# Designing a minibinder against RNA 2',3'-cyclic phosphodiesterase

The target is RNA 2',3'-cyclic phosphodiesterase from Rhodobacterales.

Target sequence: MRAFIAISLPAPVRQQLADLREALPFGRPVPEENLHLTLAFLDDQPESLLRDLHEQLSLIRAEPFELSLCGLGIFGGPKPRALFAEVEESEPLLSLHREVRRAARRVDLTLPRERFRPHVTLARLPGQLSPLRARQLQLYLENHIAAPLPGFRVEDFTLFHSILGRDGARHEELATYPLSRDPAEG

Starting binder: SEEQEYRHLLKIFIFQAHQKGEKKFDMDGLYEFLKDFLSDDLDKAYRVYEFFKNNLDKAKDLWEYQGKQ

This is the structural model for those sequences.
């Protein structure tokens, strides 16, 4: 079962990001409903391990916090891979990320040792750009230097199942974990 | 904010540098980009350059960030 742990974005935020990306003249847009901030990629895991992980994730206690997006960028270096919106680092976000990784270690799931670089992927890019497309992408970035990006309050995080279908990946919620100072949802 | 704008300008430079096949962050290259991009406000080009010259670790970190596969 292919899985990941993420923060979902509110519908107004997803819509604003999808609108912002619409000016990009090429690439494969991430569907609006799939826009998210990944806390951990789990890859393909046995269902029994995911059940044990779910138990550990449910023990995490963290307070709701504000999350801000702070600019656009391109991943992949010489071989572009993705257009992203950068997420501003904050201690609550970094702490939640550490707690999620700790939960994974408790079920003997070893995640890659990579620096956490929070972001929302907006579109996938071809790995090699023609000179025309490279110029188009540069112009897109230049035209969005001052674009306002949304922020929102993070009130939960989710364990997702990623299902590859004929029309791309679909994300199924396996479980959602509310943050502890928002009692309205229980 | 002003720092977010400076960071965005650096991201554009890094994208260009990676497309040209450059392997490491080059402060002189950044300044040439800024003078060209901000040719109508060379005082601003110098202020952005000075900001990253005084915050070289932040600039190198962003270079690695956008180089991520």
């Amino acid at each position: 079962m292919r899985a990941f742990i993420a923060i979902s974005l509110p519908a107004p935020v997803r819509q604003q990001l999808a609108d912002l990306r619409e000016a990009l003249p090429f690439g494969r847009p991430v569907p609006e409903e799939n826009l998210h901030l990944t806390l951990a990629f789990l890859d393909d895991q046995p269902e029994s391990l995911l059940r044990d992980l779910h138990e550990q994730l449910s023990l995490i206690r963290a307070e709701p916090f504000e999350l801000s997006l702070c600019g656009l960028g391109i991943f992949g270096g010489p071989k572009p891979r993705a257009l992203f919106a950068e997420v501003e680092e904050s201690e609550p976000l970094l702490s939640l990320h550490r707690e999620v990784r700790r939960a994974a270690r408790r079920v003997d799931l070893t995640l890659p040792r990579e620096r956490f670089r929070p972001h929302v992927t907006l579109a996938r890019l071809p790995g090699q750009l023609s000179p025309l497309r490279a110029r188009q992408l540069q112009l897109y970035l230049e035209n969005h230097i001052a674009a306002p990006l949304p922020g929102f309050r993070v009130e939960d995080f989710t364990l997702f199942h990623s299902i590859l279908g004929r029309d791309g990946a679909r994300h199924e919620e396996l479980a959602t974990y509310p943050l502890s100072r928002d009692p309205a949802e229980g | 904010s002003e720092e977010q704008e400076y960071r965005h300008l650096l991201k554009i430079f890094i994208f260009q540098a990676h497309q040209k096949g450059e392997k490491k962050f080059d402060m002189d290259g950044l300044y040439e980009f800024l003078k060209d991009f901000l040719s109508d406000d060379l005082d601003k080009a110098y202020r952005v350059y000075e900001f990253f010259k005084n915050n070289l670790d932040k600039a190198k970190d962003l270079w690695e960030y956008q180089g991520k596969q």

Every structure and change in binding described here is computed, not measured.

## The end of binder helix 1 and helix 4

What does H18K, near the end of binder helix 1, do? Predicted affinity falls relative to the starting design, which remains the running best. Histidine and lysine both rest against Gly77 in a target loop, so the local contact does not explain the loss. Farther away, binder His8 loses its hydrogen bond to the backbone of target Leu141.

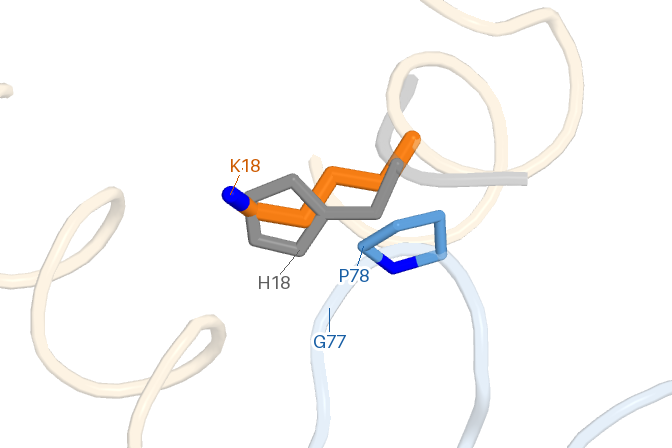
H18K beside target Gly77 and Pro78, with the old side chain gray, the new one orange and target residues blue. Each close-up shows one of several predicted models, with close polar atoms joined by dashes; the discussion ignores those that don't recur across predictions.

How does L9I/H18N, also in helix 1, compare? Predicted affinity is about the same, and the variant is not kept. Binder residue 9 only grazes target Ile145 as either leucine or isoleucine. Binder Asn18 reaches target Pro78 as well as Gly77, with no evident net benefit.

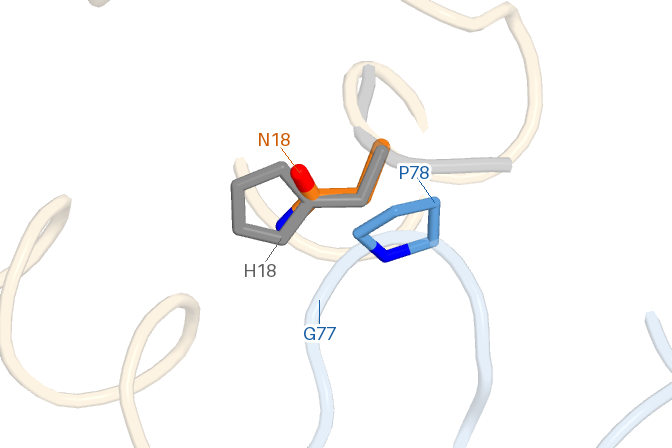
H18N with target Gly77 and Pro78.

What follows from E64K/Q66H in helix 4? Predicted affinity hardly changes, so the running best stands. Binder Glu64 only brushes target Arg117, and Lys64 finds no lasting partner. Binder His66 preserves the glutamine's contact with target Phe84 and its backbone hydrogen bonds to Gly76 and Gly77. It also touches target Gly73 and bonds to the Ile74 backbone, showing that added contacts need not improve a design.

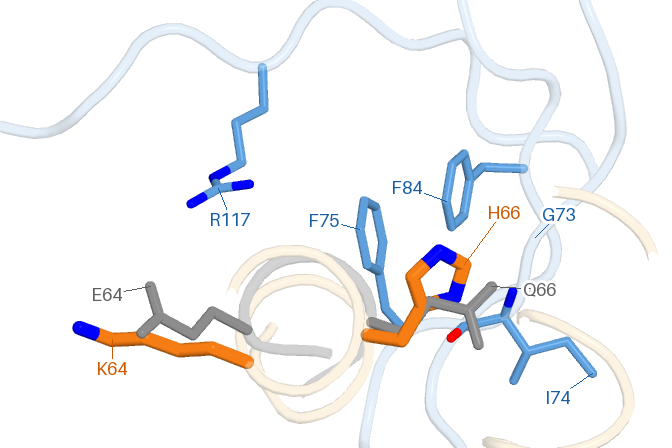
E64K/Q66H with target Gly73, Ile74, Phe84 and Arg117.

How does the binder respond to Q19E in helix 1? The mutation is predicted to destabilize the complex and is dropped. Binder Gln19 lies against target Pro80, whereas Glu19 meets Ala134, and binder Phe15 loses touch with target Leu129. A negative charge may be poorly suited to these nonpolar surroundings.

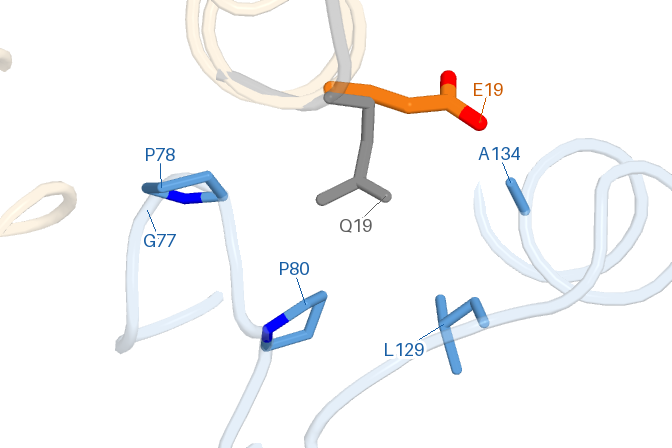
Q19E among target Pro80, Leu129 and Ala134.

What about Q66L in helix 4? Predicted affinity rises, and this variant becomes the running best. Binder Leu66 retains the backbone bonds to target Gly76 and Gly77 and lies against Phe75 in addition to Phe84. A hydrophobic side chain probably suits these aromatic strand residues better than a polar amide does. The bond from binder His8 to target Leu141 disappears here too, so its loss does not always signal a poorer design.

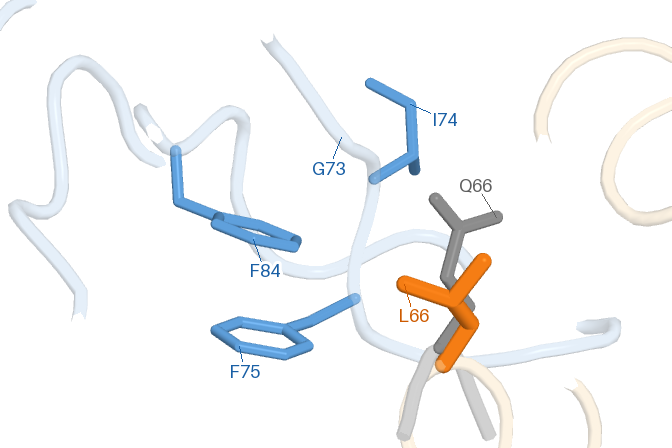
Q66L next to target Phe75 and Phe84.

## Along the target's strands, loops and helix

What happens with R7M/F15V in helix 1? Predicted affinity falls sharply, and neither mutation is kept. In the running best, binder Arg7 forms a salt bridge with target Glu86, while binder Phe15 nestles among target Ile74, Leu137, Gln138 and Leu141. The variant cannot be placed reliably on the target. Removing the charge and shrinking the hydrophobic anchor could both contribute.

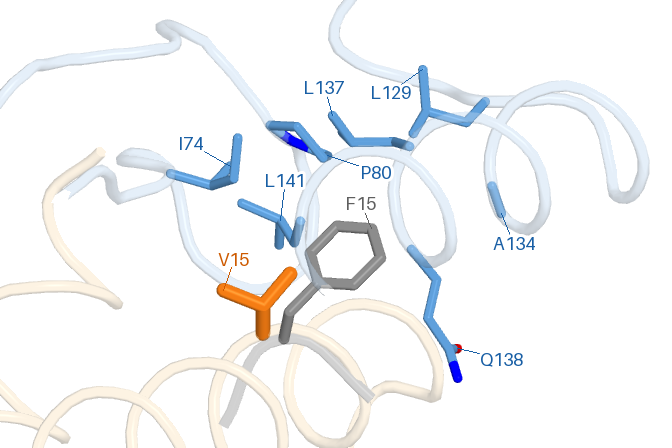
F15V laid onto the earlier design's pose, with target Ile74, Leu137, Gln138 and Leu141.

How does D61E/L66V in helix 4 fare? It is predicted to destabilize the complex greatly and is set aside. Binder Asp61 forms salt bridges with target Arg115 and Arg117, but the longer Glu61 holds only Arg115. Binder Val66 keeps the backbone bonds and the contact with target Phe84, yet no longer reaches Phe75. Side-chain length may matter at either site, though the two effects cannot be separated.

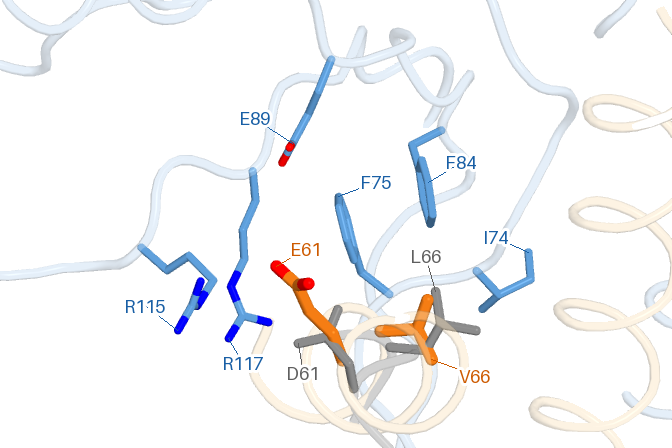
D61E/L66V with target Phe75, Phe84, Arg115 and Arg117.

What is the effect of H18F/F37L, in helices 1 and 2? The pair is predicted to stabilize the complex and joins Q66L in the running best. Both positions keep their partners: binder Phe18 lies on target Gly77 and Pro78, and binder Leu37 on target Glu142. Elsewhere, binder Glu5 and Leu9 gain contact with target Ile145, and binder His8 recovers its bond to target Leu141. A less polar ring may suit the glycine and proline surface, but neither mutation can be credited alone.

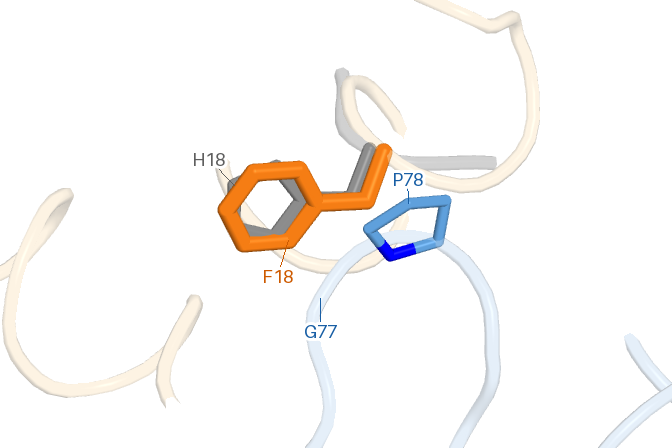
H18F with target Gly77 and Pro78.

## Binder helix 1 and the tail

What does R7A in helix 1 do on its own? Predicted affinity falls, so binder Arg7 stays. Alanine cannot form the salt bridge with target Glu86 and makes no stable contact in its place. Nearby, binder Gln4 leaves target Cys70 and binder Glu5 leaves target Ile145, suggesting that the charge pair helps seat the start of the helix.

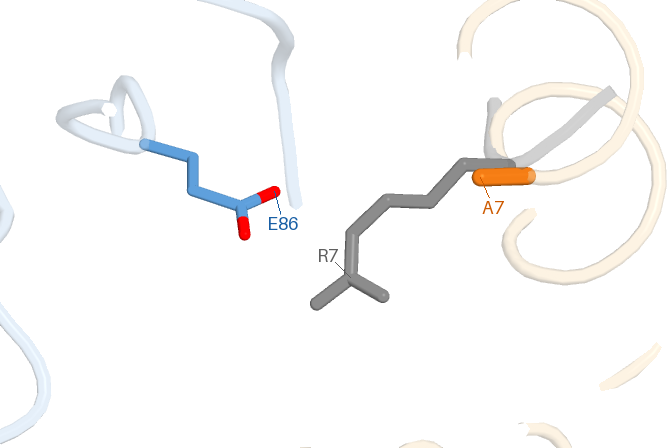
R7A opposite target Glu86.

Where does K11Y/I12N, midway along helix 1, lead? Predicted affinity drops steeply, and the running best is unchanged. Binder Lys11 ordinarily pairs with target Glu86 and hydrogen-bonds to the Leu72 backbone, while binder Ile12 fits against Gln138, Leu141, Glu142 and Ile145 of the target helix. No dependable arrangement emerges for the variant. The missing charge, the polar amide in place of a hydrophobic group, or both could be responsible.

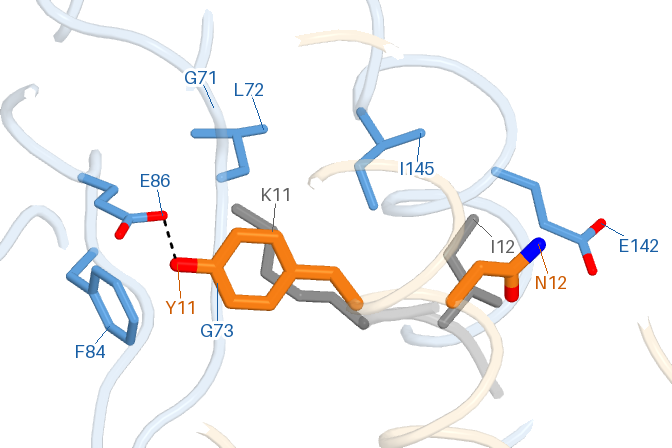
K11Y/I12N with target Leu72, Glu86, Glu142 and Ile145.

How does Q16T/Q19F, farther along that helix, turn out? It is predicted to destabilize the complex and is not carried forward. Both binder glutamines only skim the target, whereas Thr16 settles on target Gln138 and binder Phe19 on target Ala134. However, binder Glu5 and Leu9 lose target Ile145, and binder His8 loses its hydrogen bond. Closer packing at one end of the helix may come at the expense of the other.

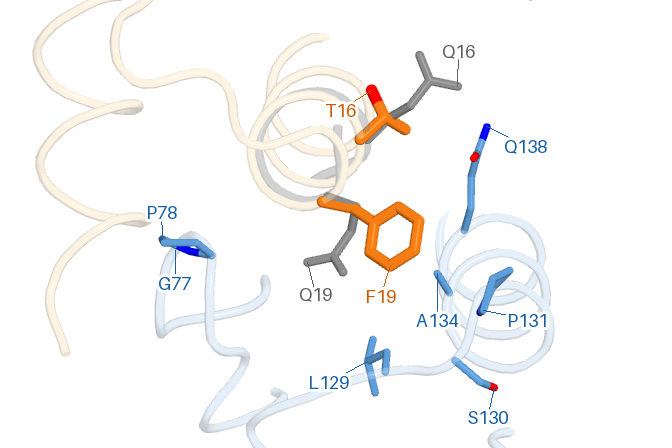
Q16T/Q19F near target Leu129, Ala134 and Gln138.

What comes of Q19K/K68E, in helix 1 and the tail loop? Predicted affinity falls a long way, and the pair is discarded. Binder Lys19, like the glutamine, makes only glancing contact. Binder Glu68 keeps the backbone bond to target Gly76 and gains a salt bridge with Arg117, but loses the hydrogen bond to Arg81. The start of binder helix 1 also sheds contacts with target Leu141 and Ile145. The new charge pair apparently cannot offset the other changes.

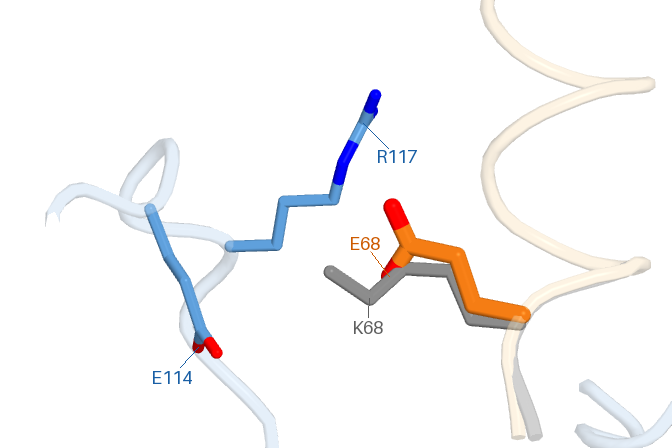
K68E with target Glu114 and Arg117.

And L66F/K68H, where helix 4 runs into the tail? This variant is predicted to destabilize the complex severely, so binder Leu66 and Lys68 remain. Binder Phe66 contacts target Phe75 and Phe84 but loses its backbone bond to Gly76. Binder His68 gives up the bond to target Arg81 and leans on Arg117, which no longer pairs with binder Asp61. Either new ring might disturb this network of polar contacts.

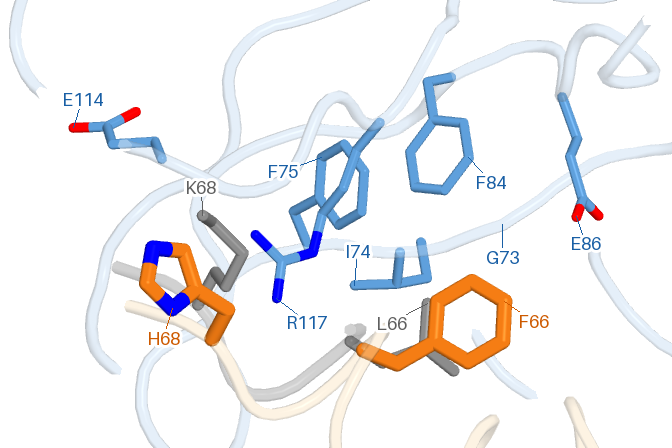
L66F/K68H with target Phe75, Phe84 and Arg117.

## The central face of binder helix 1

What results from H8V/I12T? There is a large fall in predicted affinity, and the running best stands. Binder Val8 touches target Ile145 and Ala146, but lacks the histidine's contact with Leu72 and its bond to the Leu141 backbone. Binder Thr12 scarcely reaches the target helix that Ile12 fits against. Together with K11Y/I12N, this suggests that position 12 needs hydrophobic bulk, although neither variant isolates it.

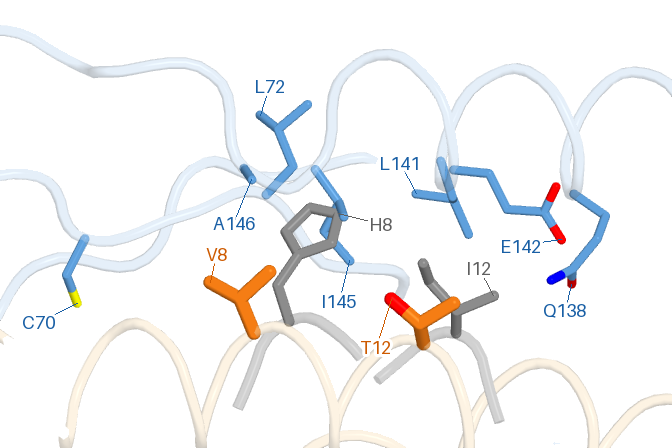
H8V/I12T with target Leu72, Leu141, Ile145 and Ala146.

How does H8F fare alone? It is predicted to destabilize the complex strongly and is not kept. The modelled placement is too uncertain to assign new contacts. Phenylalanine is larger than binder His8 and cannot reproduce its side-chain hydrogen bond to the backbone of target Leu141, so crowding or lost polarity is a plausible cause.

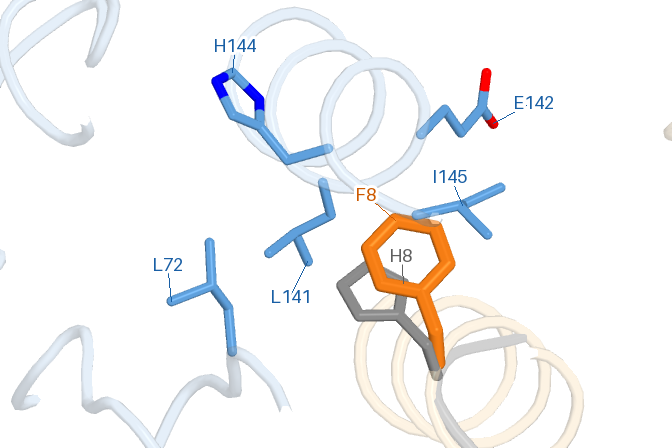
H8F laid onto the earlier design's pose, with target Leu72, Leu141 and Ile145.

What does F15W/Q19I do? Predicted affinity falls markedly, and both mutations are dropped. Binder Trp15 keeps most of the phenylalanine's neighbors, trading target Ala134 for Pro80, while binder Ile19 stays on the fringe of the interface. Binder Gln4, Glu5 and His8 lose their respective links to target Cys70, Ile145 and Leu141. The larger ring may nudge the helix out of place, but Ile19 could share the blame.

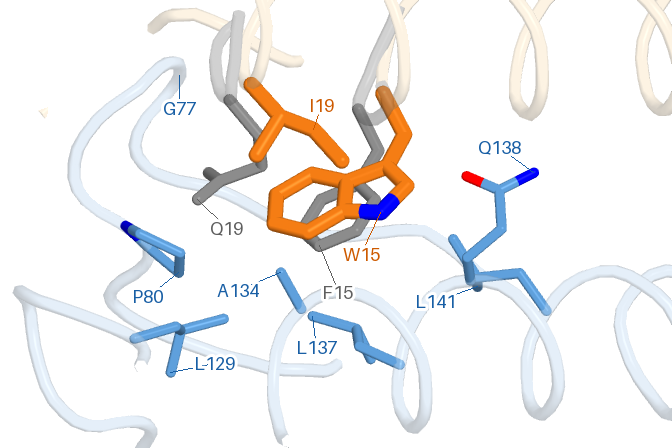
F15W/Q19I among target Pro80, Leu129, Ala134, Leu137, Gln138 and Leu141.

What is the effect of K11L? The mutation is predicted to destabilize the complex greatly, so binder Lys11 is retained. Leucine touches target Gly73 and Leu141, but can form neither the salt bridge with Glu86 nor the hydrogen bond to the Leu72 backbone. Nonpolar contact seems a poor substitute for the lysine's charged tip.

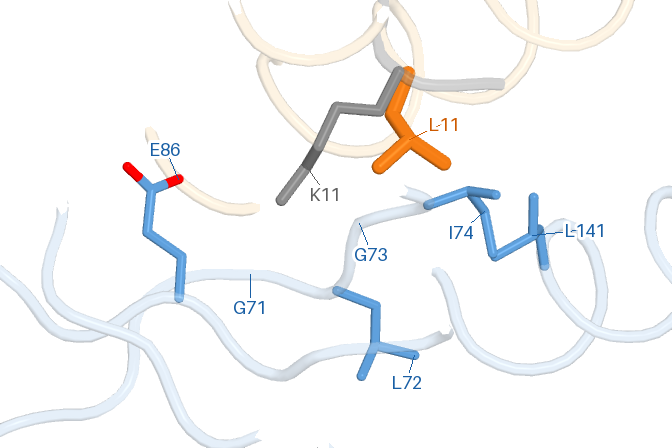
K11L with target Leu72, Gly73, Glu86 and Leu141.

How does H8N/F52Y, in helices 1 and 3, compare? Predicted affinity rises, making this variant the running best. Binder Asn8 stays against target Ile145 and hydrogen-bonds to the backbone of Cys70, where histidine uses that of Leu141. Binder residue 52 has no persistent target contact before or after. A preference for a compact hydrogen-bonding residue at position 8 would fit the valine and phenylalanine variants too, but an indirect contribution from binder Tyr52 cannot be excluded.

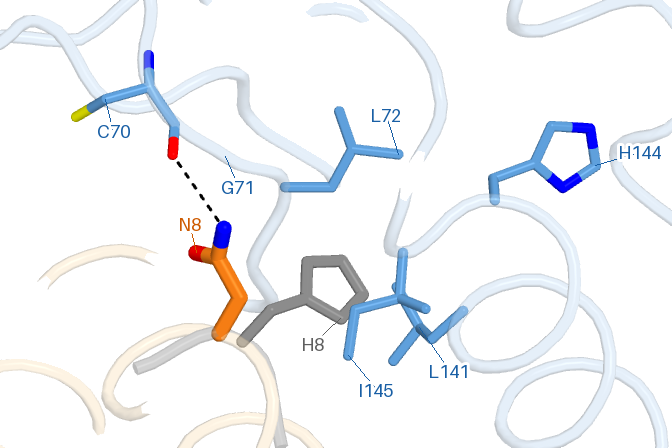
H8N with target Cys70, Leu141 and Ile145.

## The interface as a whole

The best design overall carries H8N/H18F/F37L/F52Y/Q66L, and its predicted affinity is far above that of the start, with a confidently modelled interface.

Final binder: SEEQEYRNLLKIFIFQAFQKGEKKFDMDGLYEFLKDLLSDDLDKAYRVYEFYKNNLDKAKDLWEYLGKQ

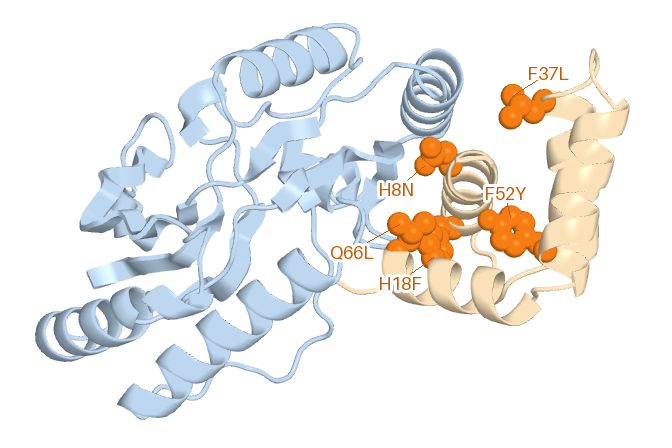
The final complex, with the target pale blue, the binder pale orange and the side chains of H8N/H18F/F37L/F52Y/Q66L as orange spheres.

The predictions favor a first helix that combines fitted hydrophobic residues with specific polar ones. Binder Phe15 sits among target Ile74, Leu129, Ala134, Leu137, Gln138 and Leu141, and binder Ile12 lies along the target helix. Beside them, binder positions 7 and 11 do best with positive charges facing target Glu86, and position 8 with a compact side chain that can bond to the target backbone. Binder Phe18 against the target loop and Leu37 against target Glu142 are favored as a pair.

On helix 4, the clearest predicted gain is leucine at binder position 66, which meets target Phe75 and Phe84 while keeping backbone bonds to Gly76 and Gly77. Binder Tyr65 shares that aromatic patch, and binder Asp61 supplies a negative charge for target Arg115.

The predictions argue against removing the charge at binder position 7 or 11, placing phenylalanine at 8, or putting glutamate at 19. With less certainty, because the mutations come in pairs, they also disfavor polar residues at 12, smaller or larger side chains at 15, valine or phenylalanine at 66, and the other replacements tried at 19, 61 and 68.